Biochemist: The target is a MaoC-like domain-containing protein: MAKYYEDFQVGQEWTSPGRTITEADVTAFAMLSGDWDEIHTNEEFSKQESAYKTRIAHGMLGLSLVEGLKKRIPAFADARYIASLEWNWKFTGPILIGDTVHVKFSITKMRESKSRSDRGIIWEGGHMINQRGEVVQEGEHSLMIWRRPK

The starting nanobody is: QVQLQESGGGLVQPGGSLRLSCAASGFTFSQFSMGWVRQAPGEGREWVSAIFSSGDIAYYADSVKGRFTIARDNVKNTLYLLMDSLKSDDTAVYYCARLSVLNLKSLEYVDYWGQGTQVTVSS

Structure prediction before any mutation:
């Protein structure tokens, strides 16, 4: 069932399914992005030179998965978005190969468009949380969304 | 309308325990993160603990870790704070809070406040 601006409320919260980050994911992201930095791709380098003592996933891989995990929540999958506007996002901890992450989404702010009566803007908060309960990424995503037709 | 009503405060000796409750009404309790904030005499408000709507994950201020436990009952629409090993520094008014987003670094995300319940730890 389609979801519109009026179907959301500030403070409303959802939890995505979990997703395990694999070595294949990191390799695929390196291939796609061109980011082959040794901290992501070289285990012996990471053991010796990294504060984390093993390879870590790209921060941007984590952020890219936030959108995918969001779409597995029916309210967001059915939402009539117009456009993504802005990400304000922080990388607060590492994602290790083998970690399972999920995202807590919330509505942090909403406003109607000043110039167009058929749409509004929603700010969606997110916390990416690993299997140890640690927040490893967090922030906000603003999106333009249709208001209910009439 | 949103209502948050705290109870369970009182006078307790150092080393003692208390359980605070917050009865919530006027909103779908199970859809919102909740927290506890305290204010000592002459001090600003400070975070104590917060818990996601699902109740599966909670966070604590460093000063209360290992001594306090936050919990929620989404059937009874009630938030709890179990306080063990109380110290004089824990003396404060404790507020129940509904959050627009869980964030222990800012109070700007508190949507609604309860009236508070006094906890006094003294010998």

How does it sit?

Structural biologist: Mostly against the target's strands. In CDR1, Q31 and S33 hydrogen-bond to target E13. CDR2 covers target K104 and I129, with its Y59 reaching target G133 and V135, while CDR3 meets target T108 and H127. Numbering runs sequentially along each chain, with no antibody scheme. All structures and binding outcomes here are computed predictions, not measurements.

Biochemist: Take binder mutations S54→Q and S100→R. S54 in CDR2 hydrogen-bonds to target K104, while S100 in CDR3 only grazes the surface. Harmful or helpful?

Structural biologist: Helpful, by prediction, so this becomes the working design. Q54 keeps the bond and also packs against and hydrogen-bonds to target T15. R100 lies against target V10 and T108, bonding to the latter's backbone. Longer side chains probably bridge gaps that serine cannot, though neither mutation can be credited alone.

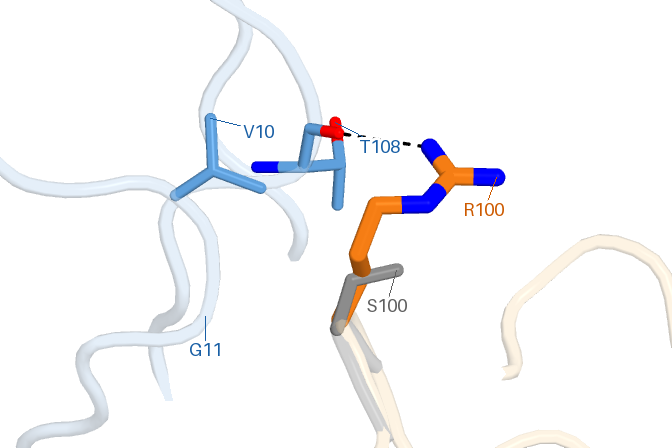
S100→R near target V10, G11 and T108, with the old side chain gray, the new one orange and target residues blue. The close-ups each come from a single predicted structure, whose polar contacts are dashed; a bond that most other predictions lack is treated as absent in the text.

Biochemist: F52 in CDR2 rests against target E13, K104, H127 and I129, and R98 in CDR3 skims target Q9 and V10. Does F52→R with R98→E gain or lose affinity?

Structural biologist: It loses a great deal of predicted affinity, and no reliable pose emerges. Arginine beside target K104 could be repelled, but the charge reversal at 98 may matter too.

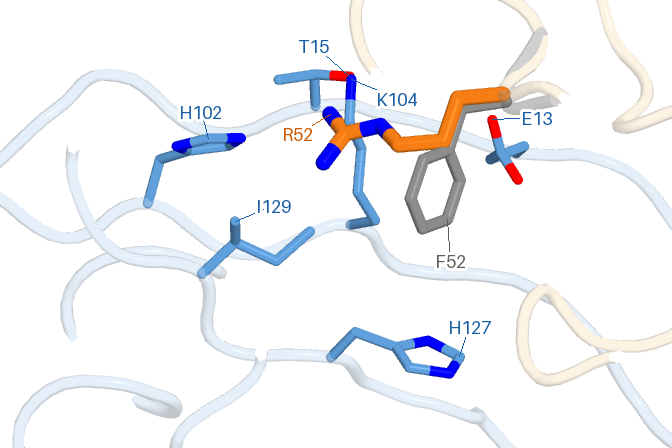
F52→R laid onto the earlier pose, near target E13, K104, H127 and I129.

Biochemist: Q31 pairs its backbone with that of target E13, and D56 in CDR2 forms a salt bridge with target K104. Do Q31→K and D56→W make a weaker or stronger partner?

Structural biologist: Far weaker in the prediction, which cannot place the binder with confidence. Trading the salt bridge for a bulky ring is a plausible cause, although the added lysine may contribute.

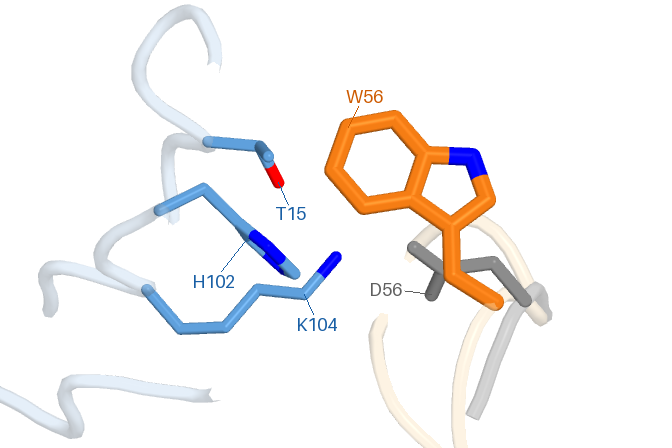
D56→W laid onto the earlier pose, near target T15, H102 and K104.

Biochemist: I57 in CDR2 leans on target I129. True or false: I57→L weakens binding.

Structural biologist: True, predicted binding falls sharply, and the pose becomes uncertain. Leucine has the same size and similar hydrophobicity, so the position of the branch probably matters here.

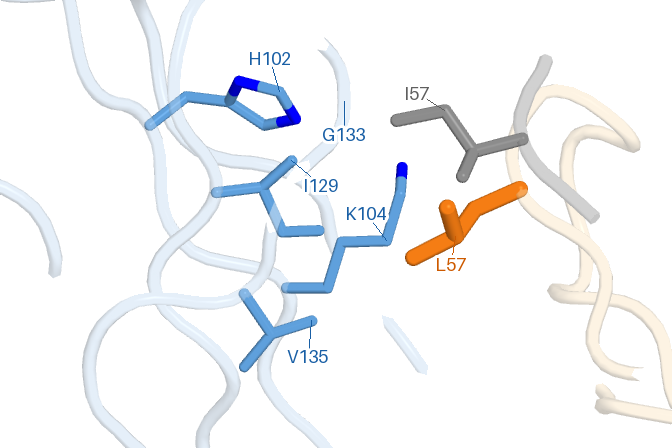
I57→L near target K104, I129 and V135.

Biochemist: V101 in CDR3 packs against target T108. Does V101→S harm or help?

Structural biologist: It is predicted to help, and joins the working design. S101 only brushes target S106, T108 and H127, but binder R100 gains a backbone hydrogen bond to target S106. Removing the branched valine may let the loop settle better.

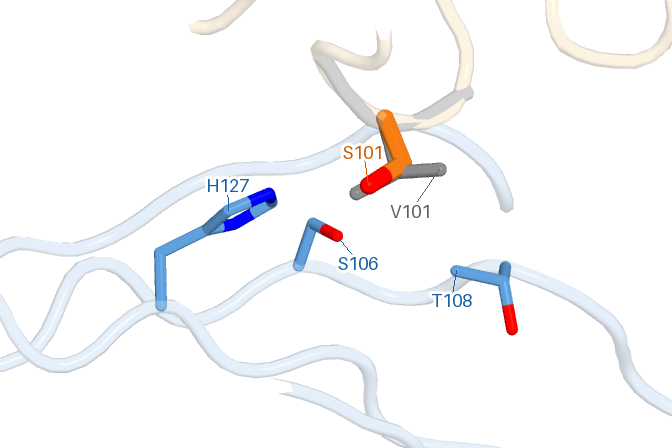
V101→S near target S106, T108 and H127.

Biochemist: F32 in CDR1 covers target G11, and R98 lightly touches target V10. Is affinity gained or lost with F32→L and R98→S?

Structural biologist: Computed affinity drops steeply, with no dependable pose. A flat ring may suit the exposed glycine, or R98 may support the binder's loops; this pair cannot separate those possibilities.

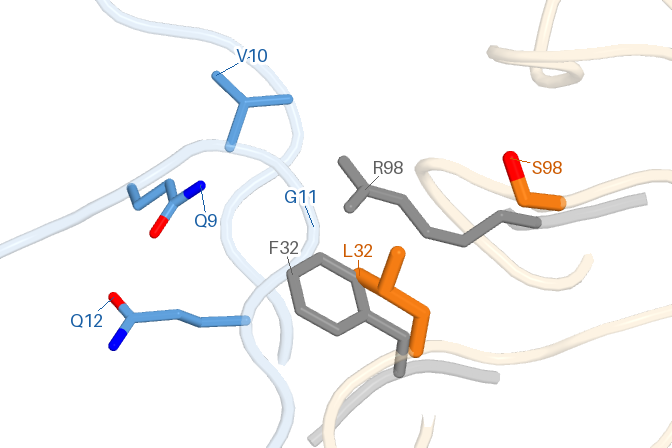
F32→L and R98→S near target Q9, V10, G11 and Q12.

Biochemist: With F32 still on target G11 and S101 making only light contact, is a variant with F32→H and S101→F a weaker or stronger partner?

Structural biologist: Stronger, as modelled, and both mutations are carried forward. H32 stays on target G11 and hydrogen-bonds to its backbone. F101 spreads across target T108, G125, G126 and H127. Those glycines probably leave a shallow surface that a ring covers better than serine or valine, though the gain belongs to the pair.

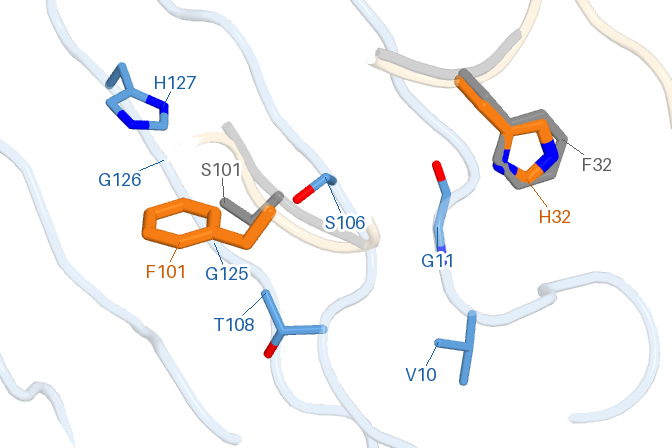
S101→F and F32→H near target G11, T108, G125, G126 and H127.

Biochemist: Back to F52, amid target E13, K104, H127 and I129. True or false: F52→Y weakens binding.

Structural biologist: True, according to the prediction. Y52 hydrogen-bonds to target H127 and still packs against K104 and I129, but no longer against E13 or H127. Accommodating the hydroxyl seems to cost more than its bond returns.

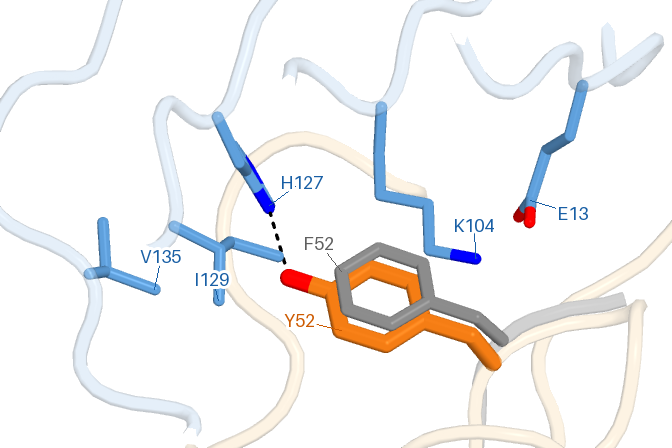
F52→Y near target E13, K104, H127 and I129.

Biochemist: Is F52→V, replacing that same ring, harmful or helpful?

Structural biologist: Very harmful in the prediction, leaving no trustworthy pose. Valine is probably too short to span the patch that phenylalanine covers.

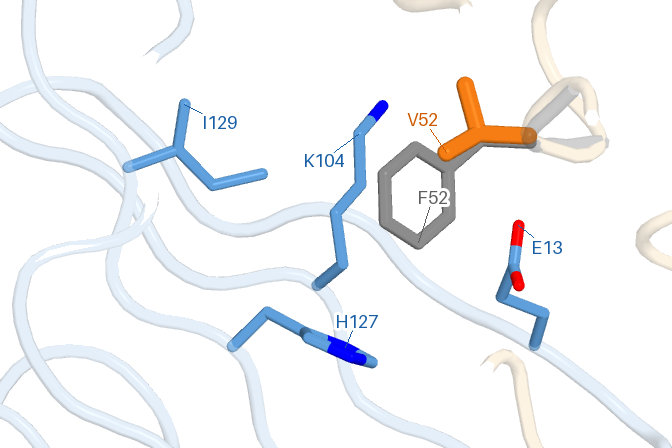
F52→V laid onto the earlier pose, near target E13, K104, H127 and I129.

Biochemist: D56 pairs with target K104. Does D56→E gain or lose affinity?

Structural biologist: It is expected to lose a lot. E56 keeps the salt bridge, but binder Q54 loses its hydrogen bond to target K104 and its packing against T15. The longer acid appears to disturb its neighbour, so matching the charge is not enough.

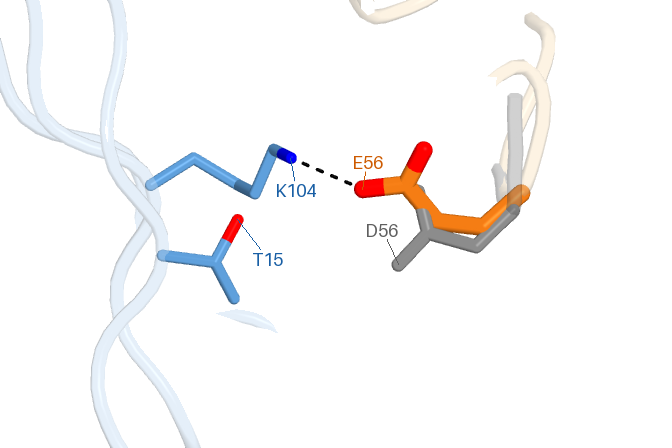
D56→E near target T15 and K104.

Biochemist: F101 covers the target's glycine patch, and L102, next along CDR3, makes a backbone hydrogen bond to target H127. Weaker or stronger with F101→V and L102→F?

Structural biologist: Much weaker, as computed, and the placement is unreliable. That fits valine's earlier showing at 101, although extra bulk at 102 could also hurt.

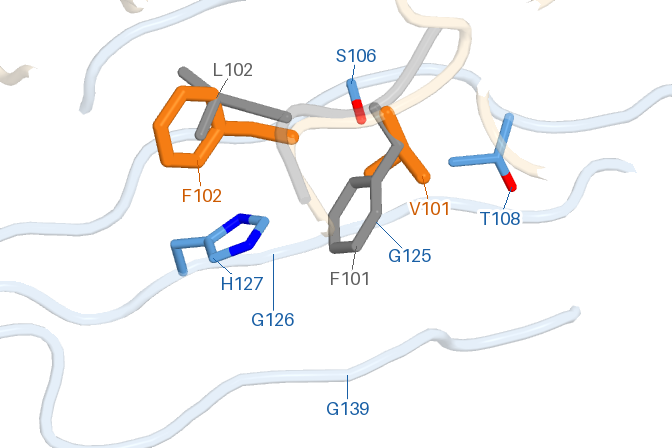
F101→V and L102→F near target T108, G125, G126 and H127.

Biochemist: R98 grazes target V10, and L102 has that bond to target H127. True or false: R98→K with L102→E weakens binding.

Structural biologist: True, and the predicted loss is large, with no convincing pose. The old contacts, one slight and one through the backbone, don't explain it.

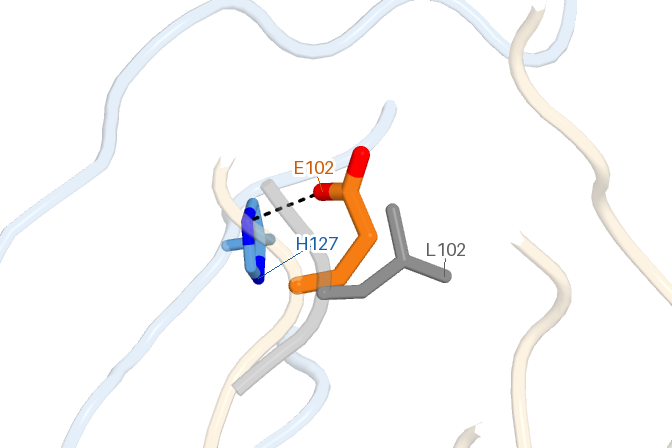
L102→E near target H127.

Biochemist: H32 bonds to the backbone of target G11, while S53 in CDR2 holds target E13 through both backbone and hydroxyl. Are H32→F and S53→A harmful or helpful?

Structural biologist: Neither, by prediction, so the working design stands. F32 packs against target G11 and Q12, and A53 retains the backbone bond and packing with target E13. Both side-chain hydrogen bonds disappear, suggesting that they contribute little or that the new packing compensates.

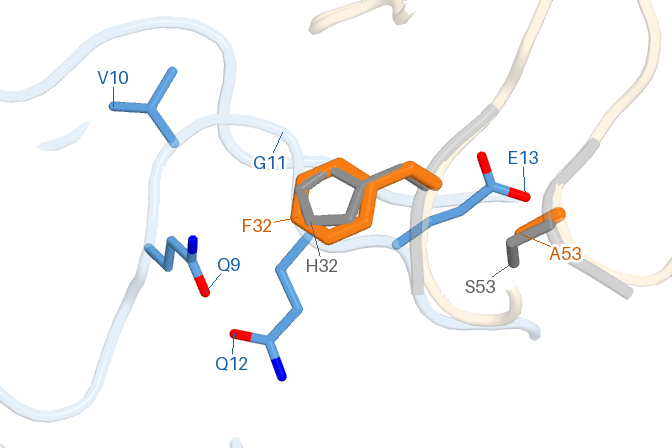
H32→F and S53→A near target G11, Q12 and E13.

Biochemist: Now F52→H, in the patch around target I129, with R100→K, where arginine lies on target V10 and bonds to the T108 backbone. Does affinity rise or fall?

Structural biologist: Predicted affinity falls. H52 hydrogen-bonds to target E13 but leaves I129, and K100 keeps its packing but lacks the bond to target T108. Binder Y59 also loses its bond to the backbone of target G133. Any of these losses could contribute.

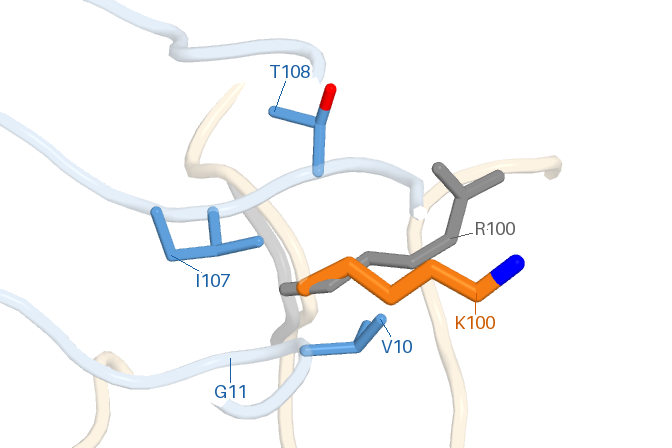
R100→K near target V10, G11, I107 and T108.

Biochemist: S53 holds target E13, and I57 touches target I129. Do S53→P and I57→A give a weaker or stronger partner?

Structural biologist: A far weaker one in the prediction, without a settled pose. Proline has no backbone NH to donate a hydrogen bond, and alanine offers little packing surface, so either could be responsible.

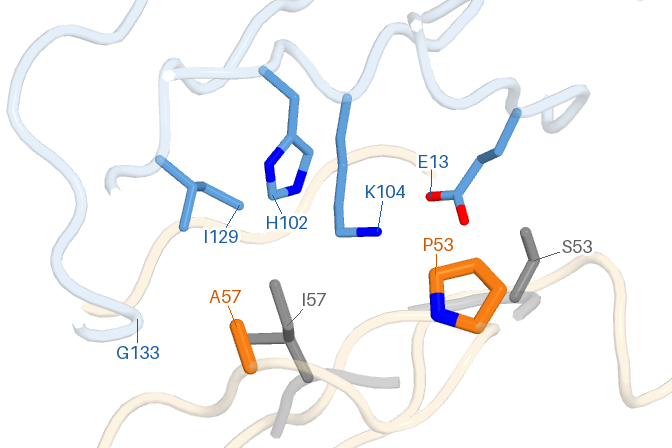
I57→A and S53→P near target E13, K104 and I129.

Biochemist: Q31 meets target E13 backbone to backbone, and F52 packs against that residue too. True or false: Q31→E with F52→Y weakens binding.

Structural biologist: False; predicted binding hardly shifts, and neither mutation is kept. E31 preserves the backbone bond. Y52 again bonds to target H127, this time retaining the packing against E13. Since F52→Y alone is unfavourable, E31 seems to offset it, though its own contacts don't show how.

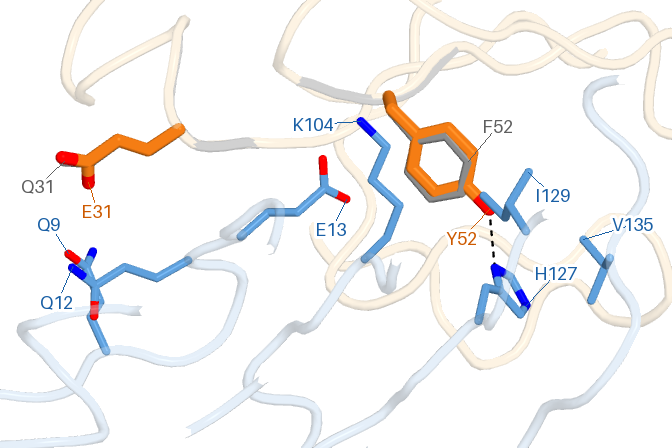
F52→Y and Q31→E near target E13, K104, H127 and I129.

Biochemist: Q31 and S53 both bond to target E13. Is Q31→L with S53→N harmful or helpful?

Structural biologist: Very harmful, as modelled. Both backbone bonds survive, but the serine's side-chain bond goes, and binder F52 and Q54 stop packing against target E13 and T15, respectively. The alanine variant tolerates losing that hydroxyl, so crowding by asparagine seems a likelier cause, with L31 not excluded.

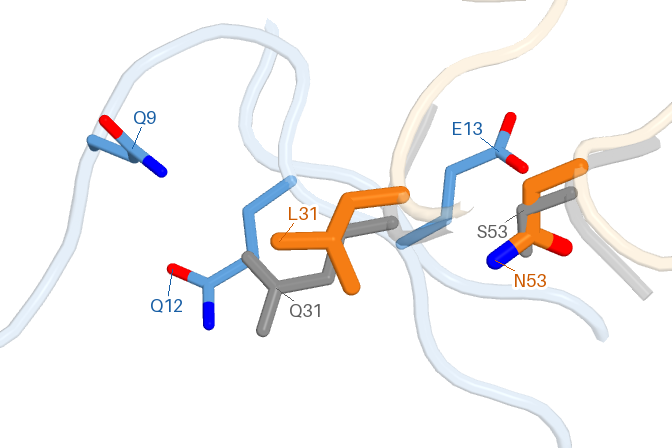
Q31→L and S53→N near target Q9, Q12 and E13.

Biochemist: R100 contacts target V10, S106 and T108. Does R100→Q gain or lose affinity?

Structural biologist: It loses heavily in the prediction. Q100 keeps the contacts with target V10 and S106 but gives up both packing and bonding at T108. A new hydrogen bond from binder Y109 to target E140 does not compensate. Arginine's reach, and perhaps its charge, seems important.

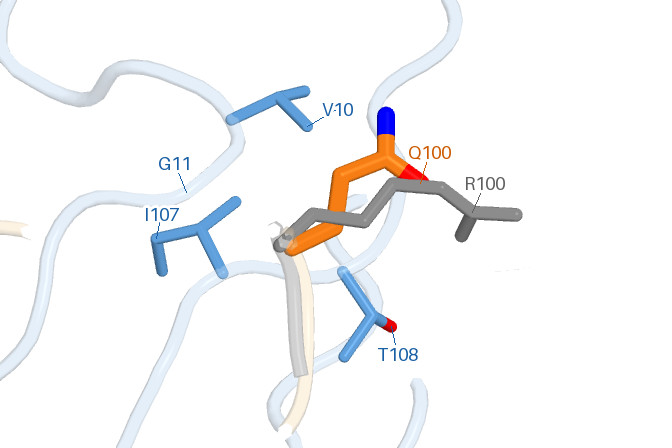
R100→Q near target V10, G11, I107 and T108.

Biochemist: Which design comes out best overall?

Structural biologist: The working design carrying F32→H, S54→Q, S100→R and V101→F. It ranks far above the start in predicted binding, with a confidently modelled interface. Its sequence is: QVQLQESGGGLVQPGGSLRLSCAASGFTFSQHSMGWVRQAPGEGREWVSAIFSQGDIAYYADSVKGRFTIARDNVKNTLYLLMDSLKSDDTAVYYCARLRFLNLKSLEYVDYWGQGTQVTVSS

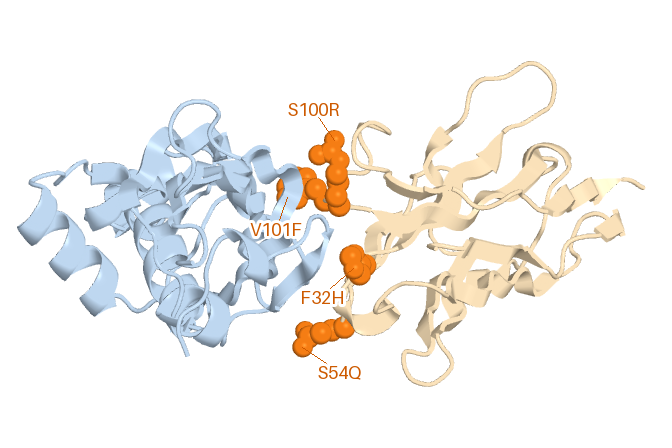
The whole final complex, with the target pale blue, the binder pale orange and side chains that differ from the start as orange spheres.

Biochemist: So what does this target want from a binder?

Structural biologist: In CDR2, the predictions favour a close fit around target E13, K104 and I129: phenylalanine at 52, a small residue at 53, glutamine at 54 reaching target T15, the short aspartate at 56 and isoleucine at 57. In CDR3, they favour arginine at 100 reaching target T108 and phenylalanine at 101 over target G125 and G126. CDR1 does well with a ring at 32 over target G11 and a backbone bond from 31 to target E13.

They argue against shrinking the ring at 52, putting valine at 101 or assuming that similar side chains are interchangeable, since I57→L and D56→E each carry a large predicted cost. They also favour keeping binder R98 and L102 and avoiding proline or asparagine at 53, though that evidence comes only from paired mutations.